Substitutions in a minibinder against an Actinoalloteichus polyketide cyclase

The target is a polyketide cyclase from Actinoalloteichus: MSLDGNADRIERDILIEAPPRVVGDLVSEPGWWINGGEITPHEIQADGDARVLVRDPEHGVFAVETVDSRPHEYIAFRWYGGPSEAGRVAALGPGNSTLVEFLLRPVGTSSVRLRVVESGFAELDETALLRRRMLDDNTEGWRQELAALHRHVGRTAR

The starting minibinder is: MDVSEEEFEELLEKMEAVKEEYERENGRKVRASLRERGFRYYALLYDENGELVDVQRIARRRYAR

Predicted structure:
Amino acid sequence: MSLDGNADRIERDILIEAPPRVVGDLVSEPGWWINGGEITPHEIQADGDARVLVRDPEHGVFAVETVDSRPHEYIAFRWYGGPSEAGRVAALGPGNSTLVEFLLRPVGTSSVRLRVVESGFAELDETALLRRRMLDDNTEGWRQELAALHRHVGRTAR
Amino acid sequence: MDVSEEEFEELLEKMEAVKEEYERENGRKVRASLRERGFRYYALLYDENGELVDVQRIARRRYAR
Repeated sequence: MSLDGNADRIERDILIEAPPRVVGDLVSEPGWWINGGEITPHEIQADGDARVLVRDPEHGVFAVETVDSRPHEYIAFRWYGGPSEAGRVAALGPGNSTLVEFLLRPVGTSSVRLRVVESGFAELDETALLRRRMLDDNTEGWRQELAALHRHVGRTAR
Repeated sequence: MDVSEEEFEELLEKMEAVKEEYERENGRKVRASLRERGFRYYALLYDENGELVDVQRIARRRYAR
């Protein structure tokens, strides 16, 4: 029952017509998706070994932890704390963060298939209704961010 | 909250509007609470038994498109 209605993850896949290295470098930046719908540079401040504070002028400061990085293939981050969580959070893990995974598969030399997966909503320390709303909101968010990424690399890859 | 006092007051006003709309549409009283998660704000509406009955995202000033 819960597997059919699994509200734990978001998965989206897009073909990006840009060199795999360009896309790979961009999605390896912690918190690149934290913006108002357009890809912009962020101030990034080290906050330990694998964690950084990402400052977005519109949304504030977020803790983002790199969980795994296999260049040009797979990048995983944990995030979730809002601006009020920056600099105060214990280690990011189940309950206080979701897992964001980017998977890259080159398609020739000038295209790459990018898959984003965000998961762990069911483990968040929130009520079920709020967890579901957050999942729904982030589903739309990823649609917007993947489109923004595609536009951005189309401009810079020309 | 990592927002200015002015923006916080605006968020509370929007939360109250969400509460009032729910009460009008459903004919029942609720209590509203503001919650920040991710980079979004939500109005959480609780019924008289303390059960969460609705969650609505509140648009921030800069993202109210």

All structures and outcomes here are computed, not measured, with each effect judged by comparing predicted interfaces.

1. Q: Binder Asp2 sits in a loop and only grazes the target's Gly60, Val61 and Pro83. What does Asp2Arg do to the starting design? A: Predicted binding is essentially unchanged, and the substitution is not kept. Arg2 brushes target Ser84, while binder Glu36 loses a hydrogen bond to that serine and binder Arg37 stops packing against target Tyr80. Position 2 is probably too peripheral for its charge to matter much.

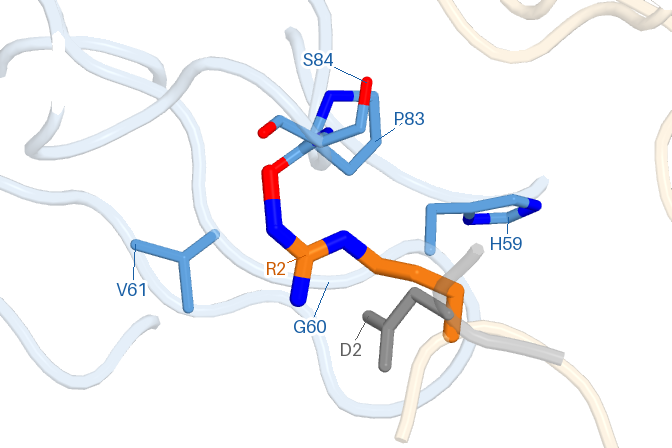
Asp2Arg near target His59, Gly60, Val61, Pro83 and Ser84, with the old binder overlaid on the new pose, the old side chain gray, the new one orange and target residues blue. Here and below, any dashes link polar atoms that lie close in one sampled model; a bond that most other predictions lack is treated as absent in the text.

2. Q: Binder Leu52, in a loop, rests against target Thr127 and Leu129. How does Leu52Val compare with the start? A: It ranks better and becomes the best design so far. Val52 keeps only the Thr127 contact. Elsewhere, binder Arg57 gains a salt bridge with target Asp137, and binder Glu36 loses its hydrogen bond to target Ser84. The shorter side chain may let the adjoining strand settle more favorably against the target's helix.

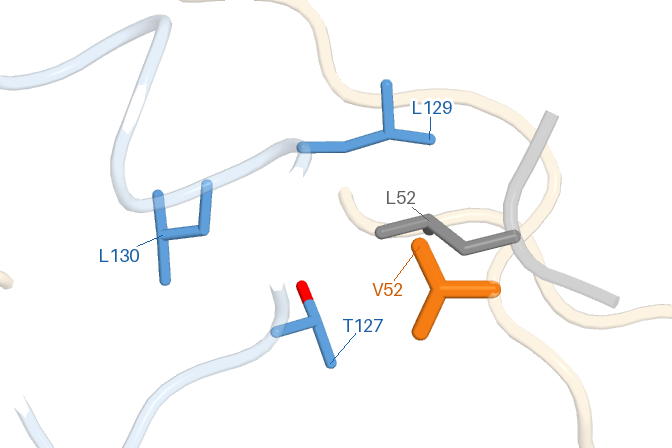
Leu52Val beside target Thr127, Leu129 and Leu130.

3. Q: In the Val52 design, the binder's loop residue Gly38 makes a backbone-to-backbone hydrogen bond with target Gly81. What follows from Gly38Asn? A: Predicted binding is improved, so the best design so far now carries Asn38 and Val52. The backbone bond survives, and the new side chain lies against target Trp79 and adds a hydrogen bond to the Gly81 backbone. The gain likely comes from a small amide reaching groups that glycine cannot.

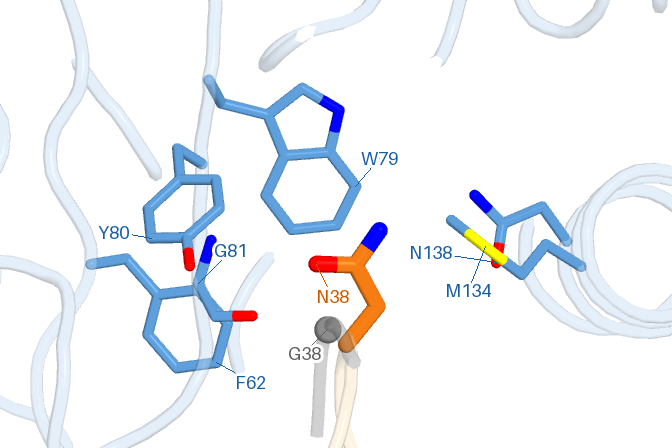
Gly38Asn among target Phe62, Trp79, Tyr80 and Gly81.

4. Q: Arg37, on the binder's first strand, forms a salt bridge with target Glu126 and lies against target Met134. How does Arg37Pro fare? A: It ranks far worse than the best design so far, and Arg37 stays. Proline contacts target Tyr80, Leu130 and Met134, but the salt bridge is gone. Nonpolar contact apparently cannot replace the charge pair, and proline's ring may also strain the strand.

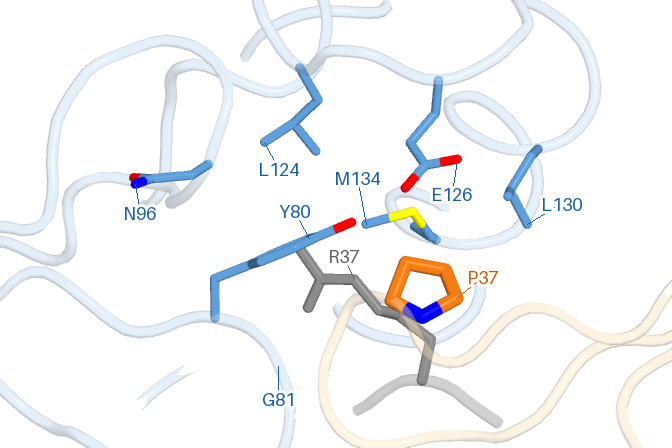
Arg37Pro with target Tyr80, Glu126, Leu130 and Met134.

5. Q: On the binder's third strand, Val53 skims target Leu129, while Val55 nestles against target Leu129, Leu130 and Arg133 and hydrogen-bonds to that arginine through its backbone. What is the effect of Val53Leu+Val55Glu? A: The pair is predicted to be severely damaging and is dropped. No reliable bound arrangement emerges. A carboxylate facing two leucines is a plausible cause, although this design does not separate the two substitutions.

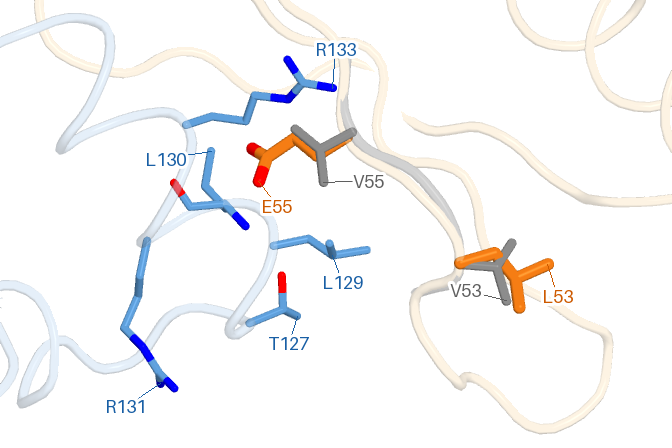
Val53Leu+Val55Glu overlaid on the earlier design's pose, near target Leu129, Leu130 and Arg133.

6. Q: Binder Arg35, on the first strand, also forms a salt bridge with target Glu126. Where does Arg35Trp rank? A: It ranks far worse than the best design so far and is set aside. The binder's placement becomes uncertain, so no contacts can be assigned to the tryptophan. A bulky, neutral ring cannot form a salt bridge with glutamate, which likely accounts for the loss.

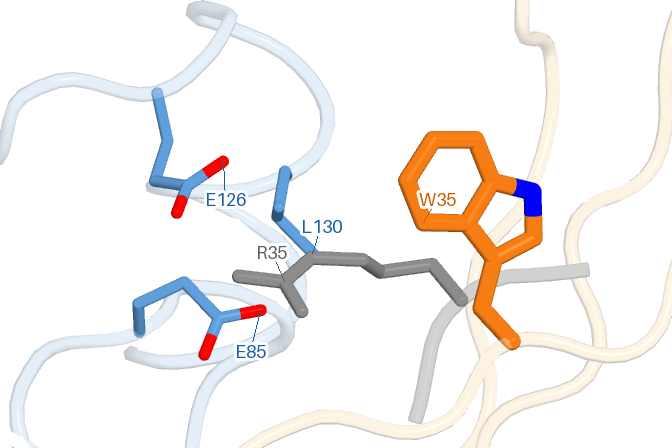
Arg35Trp with target Glu85, Glu126 and Leu130.

7. Q: Arg37Gly removes the binder side chain that meets target Glu126 and Met134. What happens to predicted binding? A: It is greatly reduced, and arginine is retained. The prediction settles on no dependable complex. Glycine offers neither a charge for the glutamate nor a carbon chain for the methionine, and its flexibility may loosen the strand as well.

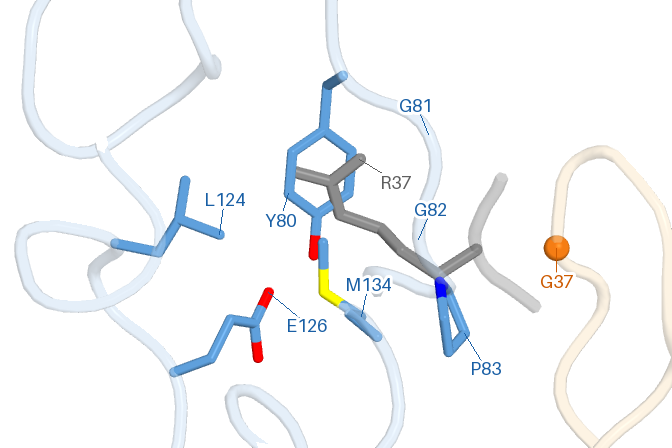
Arg37Gly with target Tyr80, Gly81, Glu126 and Met134.

8. Q: Binder Val55 sits against target Leu129, Leu130 and Arg133, and its strand neighbor Gln56 just reaches that arginine. How does Val55Asp+Gln56Glu perform? A: This design ranks far worse, and neither substitution is carried forward. Its position on the target cannot be trusted. Acidic residues might seem suited to a nearby arginine, but the cost of stripping water from a charge beside the leucines probably dominates. Once again, the change at position 55 is not isolated.

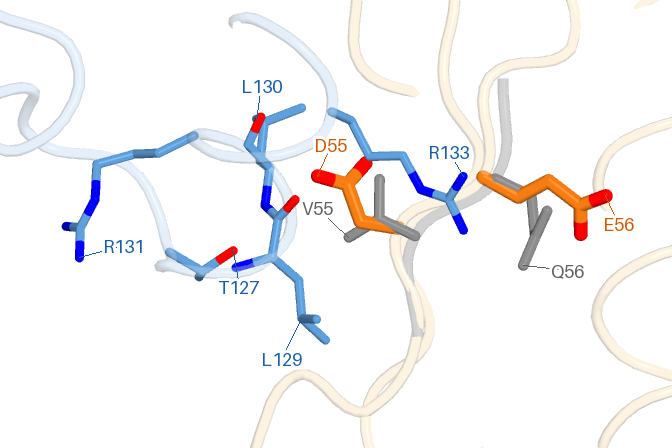
Val55Asp+Gln56Glu overlaid on the earlier design's pose, near target Leu129, Leu130 and Arg133.

9. Q: Arg37Tyr puts an aromatic ring where the binder's arginine engages target Glu126 and Met134. What is the result? A: Predicted binding is reduced, though less than with proline or glycine, and Arg37 remains. Tyr37 lies against target Gly81 and Met134, and binder Arg65 picks up contact with target Gly36. The ring seems to replace some of arginine's packing, but like the other two replacements it lacks the charge for Glu126.

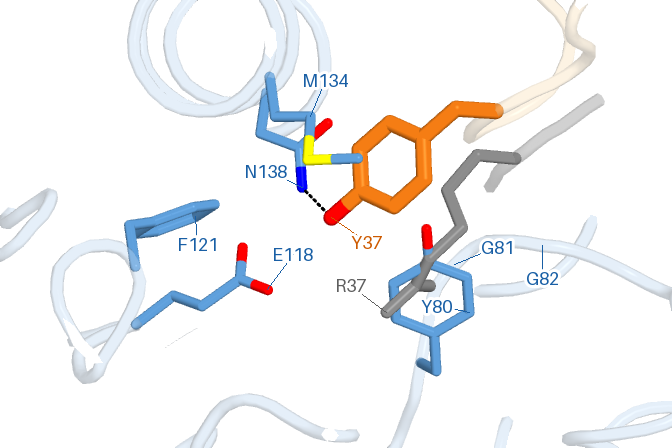
Arg37Tyr among target Tyr80, Gly81, Phe121 and Met134.

10. Q: Between the binder's Arg35 and Arg37, Glu36 leans on target Pro83. What does Glu36Asn change? A: It is predicted to be tolerated, with no clear gain, so the best design so far stands. Asn36 makes only glancing contact with target Gly81, Gly82 and Pro83, while binder Tyr63 gains packing against target Glu58. The negative charge at position 36 appears dispensable.

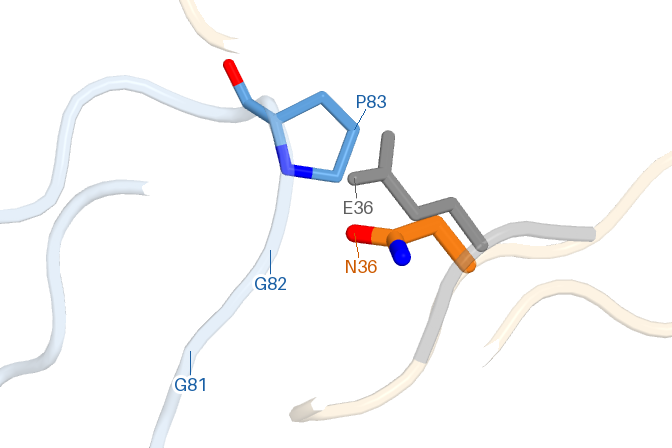
Glu36Asn beside target Gly81, Gly82 and Pro83.

11. Q: Glu36Val replaces the same binder residue, next to target Pro83, with a branched nonpolar one. How does it rank? A: It comes out about level with the best design so far and is not adopted. Val36 keeps the Pro83 contact. Binder Arg60 and Arg65 gain hydrogen bonds to the backbones of target Glu58 and Asn35, respectively, and Arg65 forms a salt bridge with target Glu145. These additions bring no evident benefit, and position 36 again looks permissive.

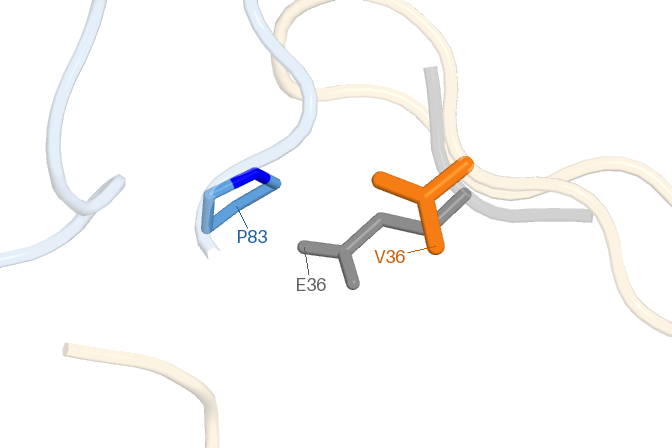
Glu36Val beside target Pro83.

12. Q: Val55Tyr changes only the binder residue seated against target Leu129, Leu130 and Arg133. What does it do? A: Predicted binding is sharply reduced, and valine stays. The binder no longer has a well-defined place on the target. Tyrosine is probably too large for this close approach to the helix. Together with the two acidic designs, this suggests that the site needs a side chain both compact and nonpolar.

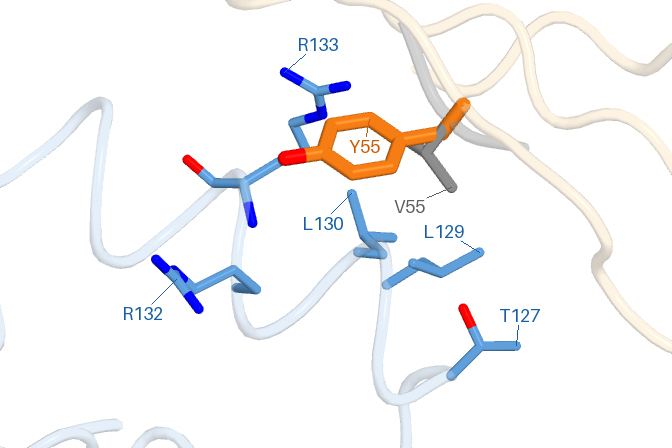
Val55Tyr overlaid on the earlier design's pose, near target Leu129, Leu130 and Arg133.

13. Q: Arg35Asp reverses the charge of a binder residue paired with target Glu126. How does the design respond? A: The substitution is predicted to be highly damaging and is discarded. Asp35 holds no consistent contact with the target. It is short and likely repelled by the glutamate. Since tryptophan also fares badly here, the missing salt bridge is the simplest shared explanation.

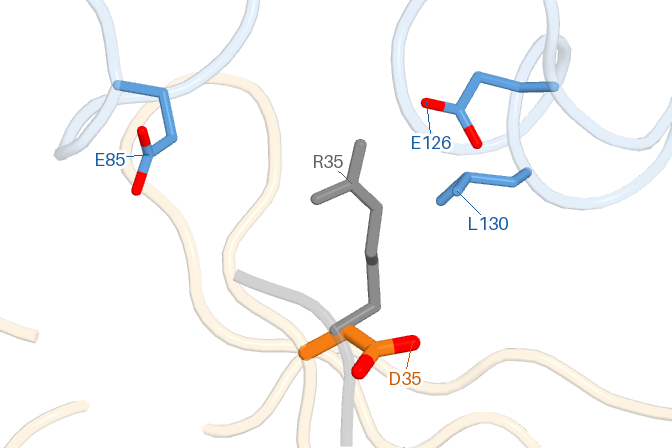
Arg35Asp with target Glu85, Glu126 and Leu130.

14. Q: Arg40, on the binder's second strand, lies against target Asp137 and hydrogen-bonds to its backbone and to target Asn138. What comes of Arg40Pro? A: The design ranks worse and is left behind. Pro40 touches target Pro83 instead, and binder Glu36 comes close to the like-charged target Glu85. Binder Gln56 gains a hydrogen bond to target Arg133, and binder Tyr63 packs against target Glu58. Lost contact with Asp137, charge repulsion or a distorted strand could outweigh those gains.

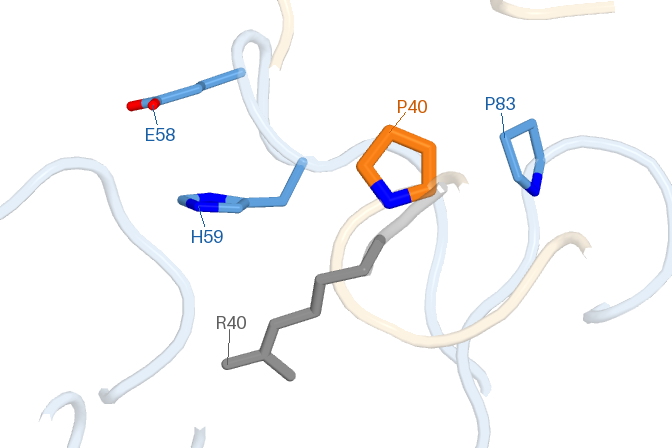
Arg40Pro near target Glu58, His59 and Pro83, with the old binder overlaid on the new pose.

15. Q: Binder Asp2 lightly brushes target Pro83, while binder Arg40 engages target Asp137 and Asn138. Where does Asp2Asn+Arg40Tyr land? A: The pair is predicted to be advantageous and joins Asn38 and Val52 in the best design so far. Asn2 has no persistent target contact, and Tyr40 rests on Asp137 without arginine's hydrogen bonds. Binder Arg57 now packs against Asp137 too, and binder Gln56 and Arg60 gain hydrogen bonds to target Arg133 and the backbone of target Asn35, respectively. A closer fit of the third strand may explain the improvement, but neither substitution can be credited alone.

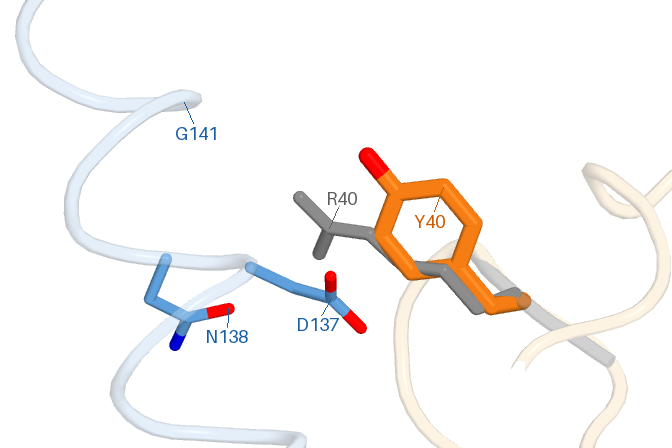
Arg40Tyr with target Asp137, Asn138 and Gly141.

16. Q: The binder's loop residue Phe39 sits among target Ile34, His59, Phe62 and Trp79. How does Phe39Met compare? A: Predicted binding is about the same, and phenylalanine is kept. Met39 meets the same target residues, while binder Tyr42 gains packing against target Asp137 and binder Arg61 hydrogen-bonds to the backbone of target Val61. This largely aromatic pocket seems to accept a flexible nonpolar side chain as readily as a ring.

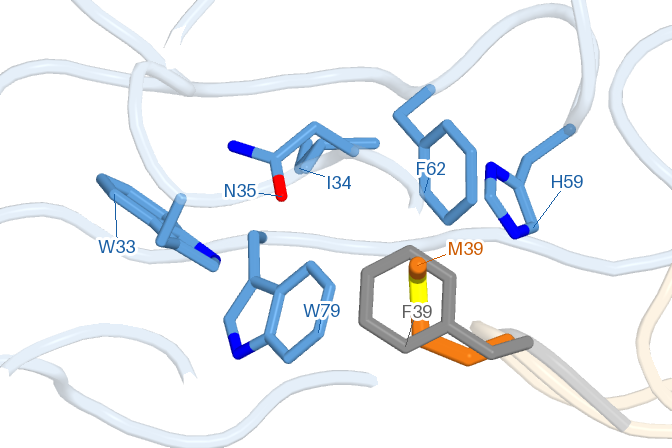
Phe39Met among target Ile34, His59, Phe62 and Trp79.

The best design overall is design 15, which carries Asp2Asn+Gly38Asn+Arg40Tyr+Leu52Val and ranks far better than the start, with a confidently predicted interface. Its sequence is: MNVSEEEFEELLEKMEAVKEEYERENGRKVRASLRERNFYYYALLYDENGEVVDVQRIARRRYAR

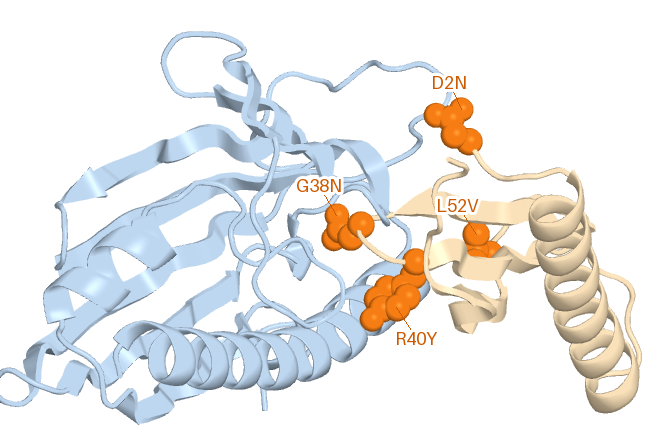
The whole final complex, with the target pale blue, the binder pale orange and side chains that differ from the start shown as orange spheres.

Against this target, the predictions favor arginines at binder positions 35 and 37, both paired with target Glu126, and a compact nonpolar valine at 55 against target Leu129, Leu130 and Arg133. In the binder's loops, they favor asparagine at 38 to bond with the backbone of target Gly81, phenylalanine or methionine at 39 for the pocket around target Phe62 and Trp79, and valine over leucine at 52. Binder Tyr40, Tyr42 and Arg57 gather around target Asp137, though Tyr40 is supported only in combination with Asn2. Binder positions 2 and 36 tolerate the alternatives tried. The predictions disfavor giving up either arginine partner of Glu126, placing proline at strand positions 37 or 40, and putting a bulky ring, or probably an acid, at 55.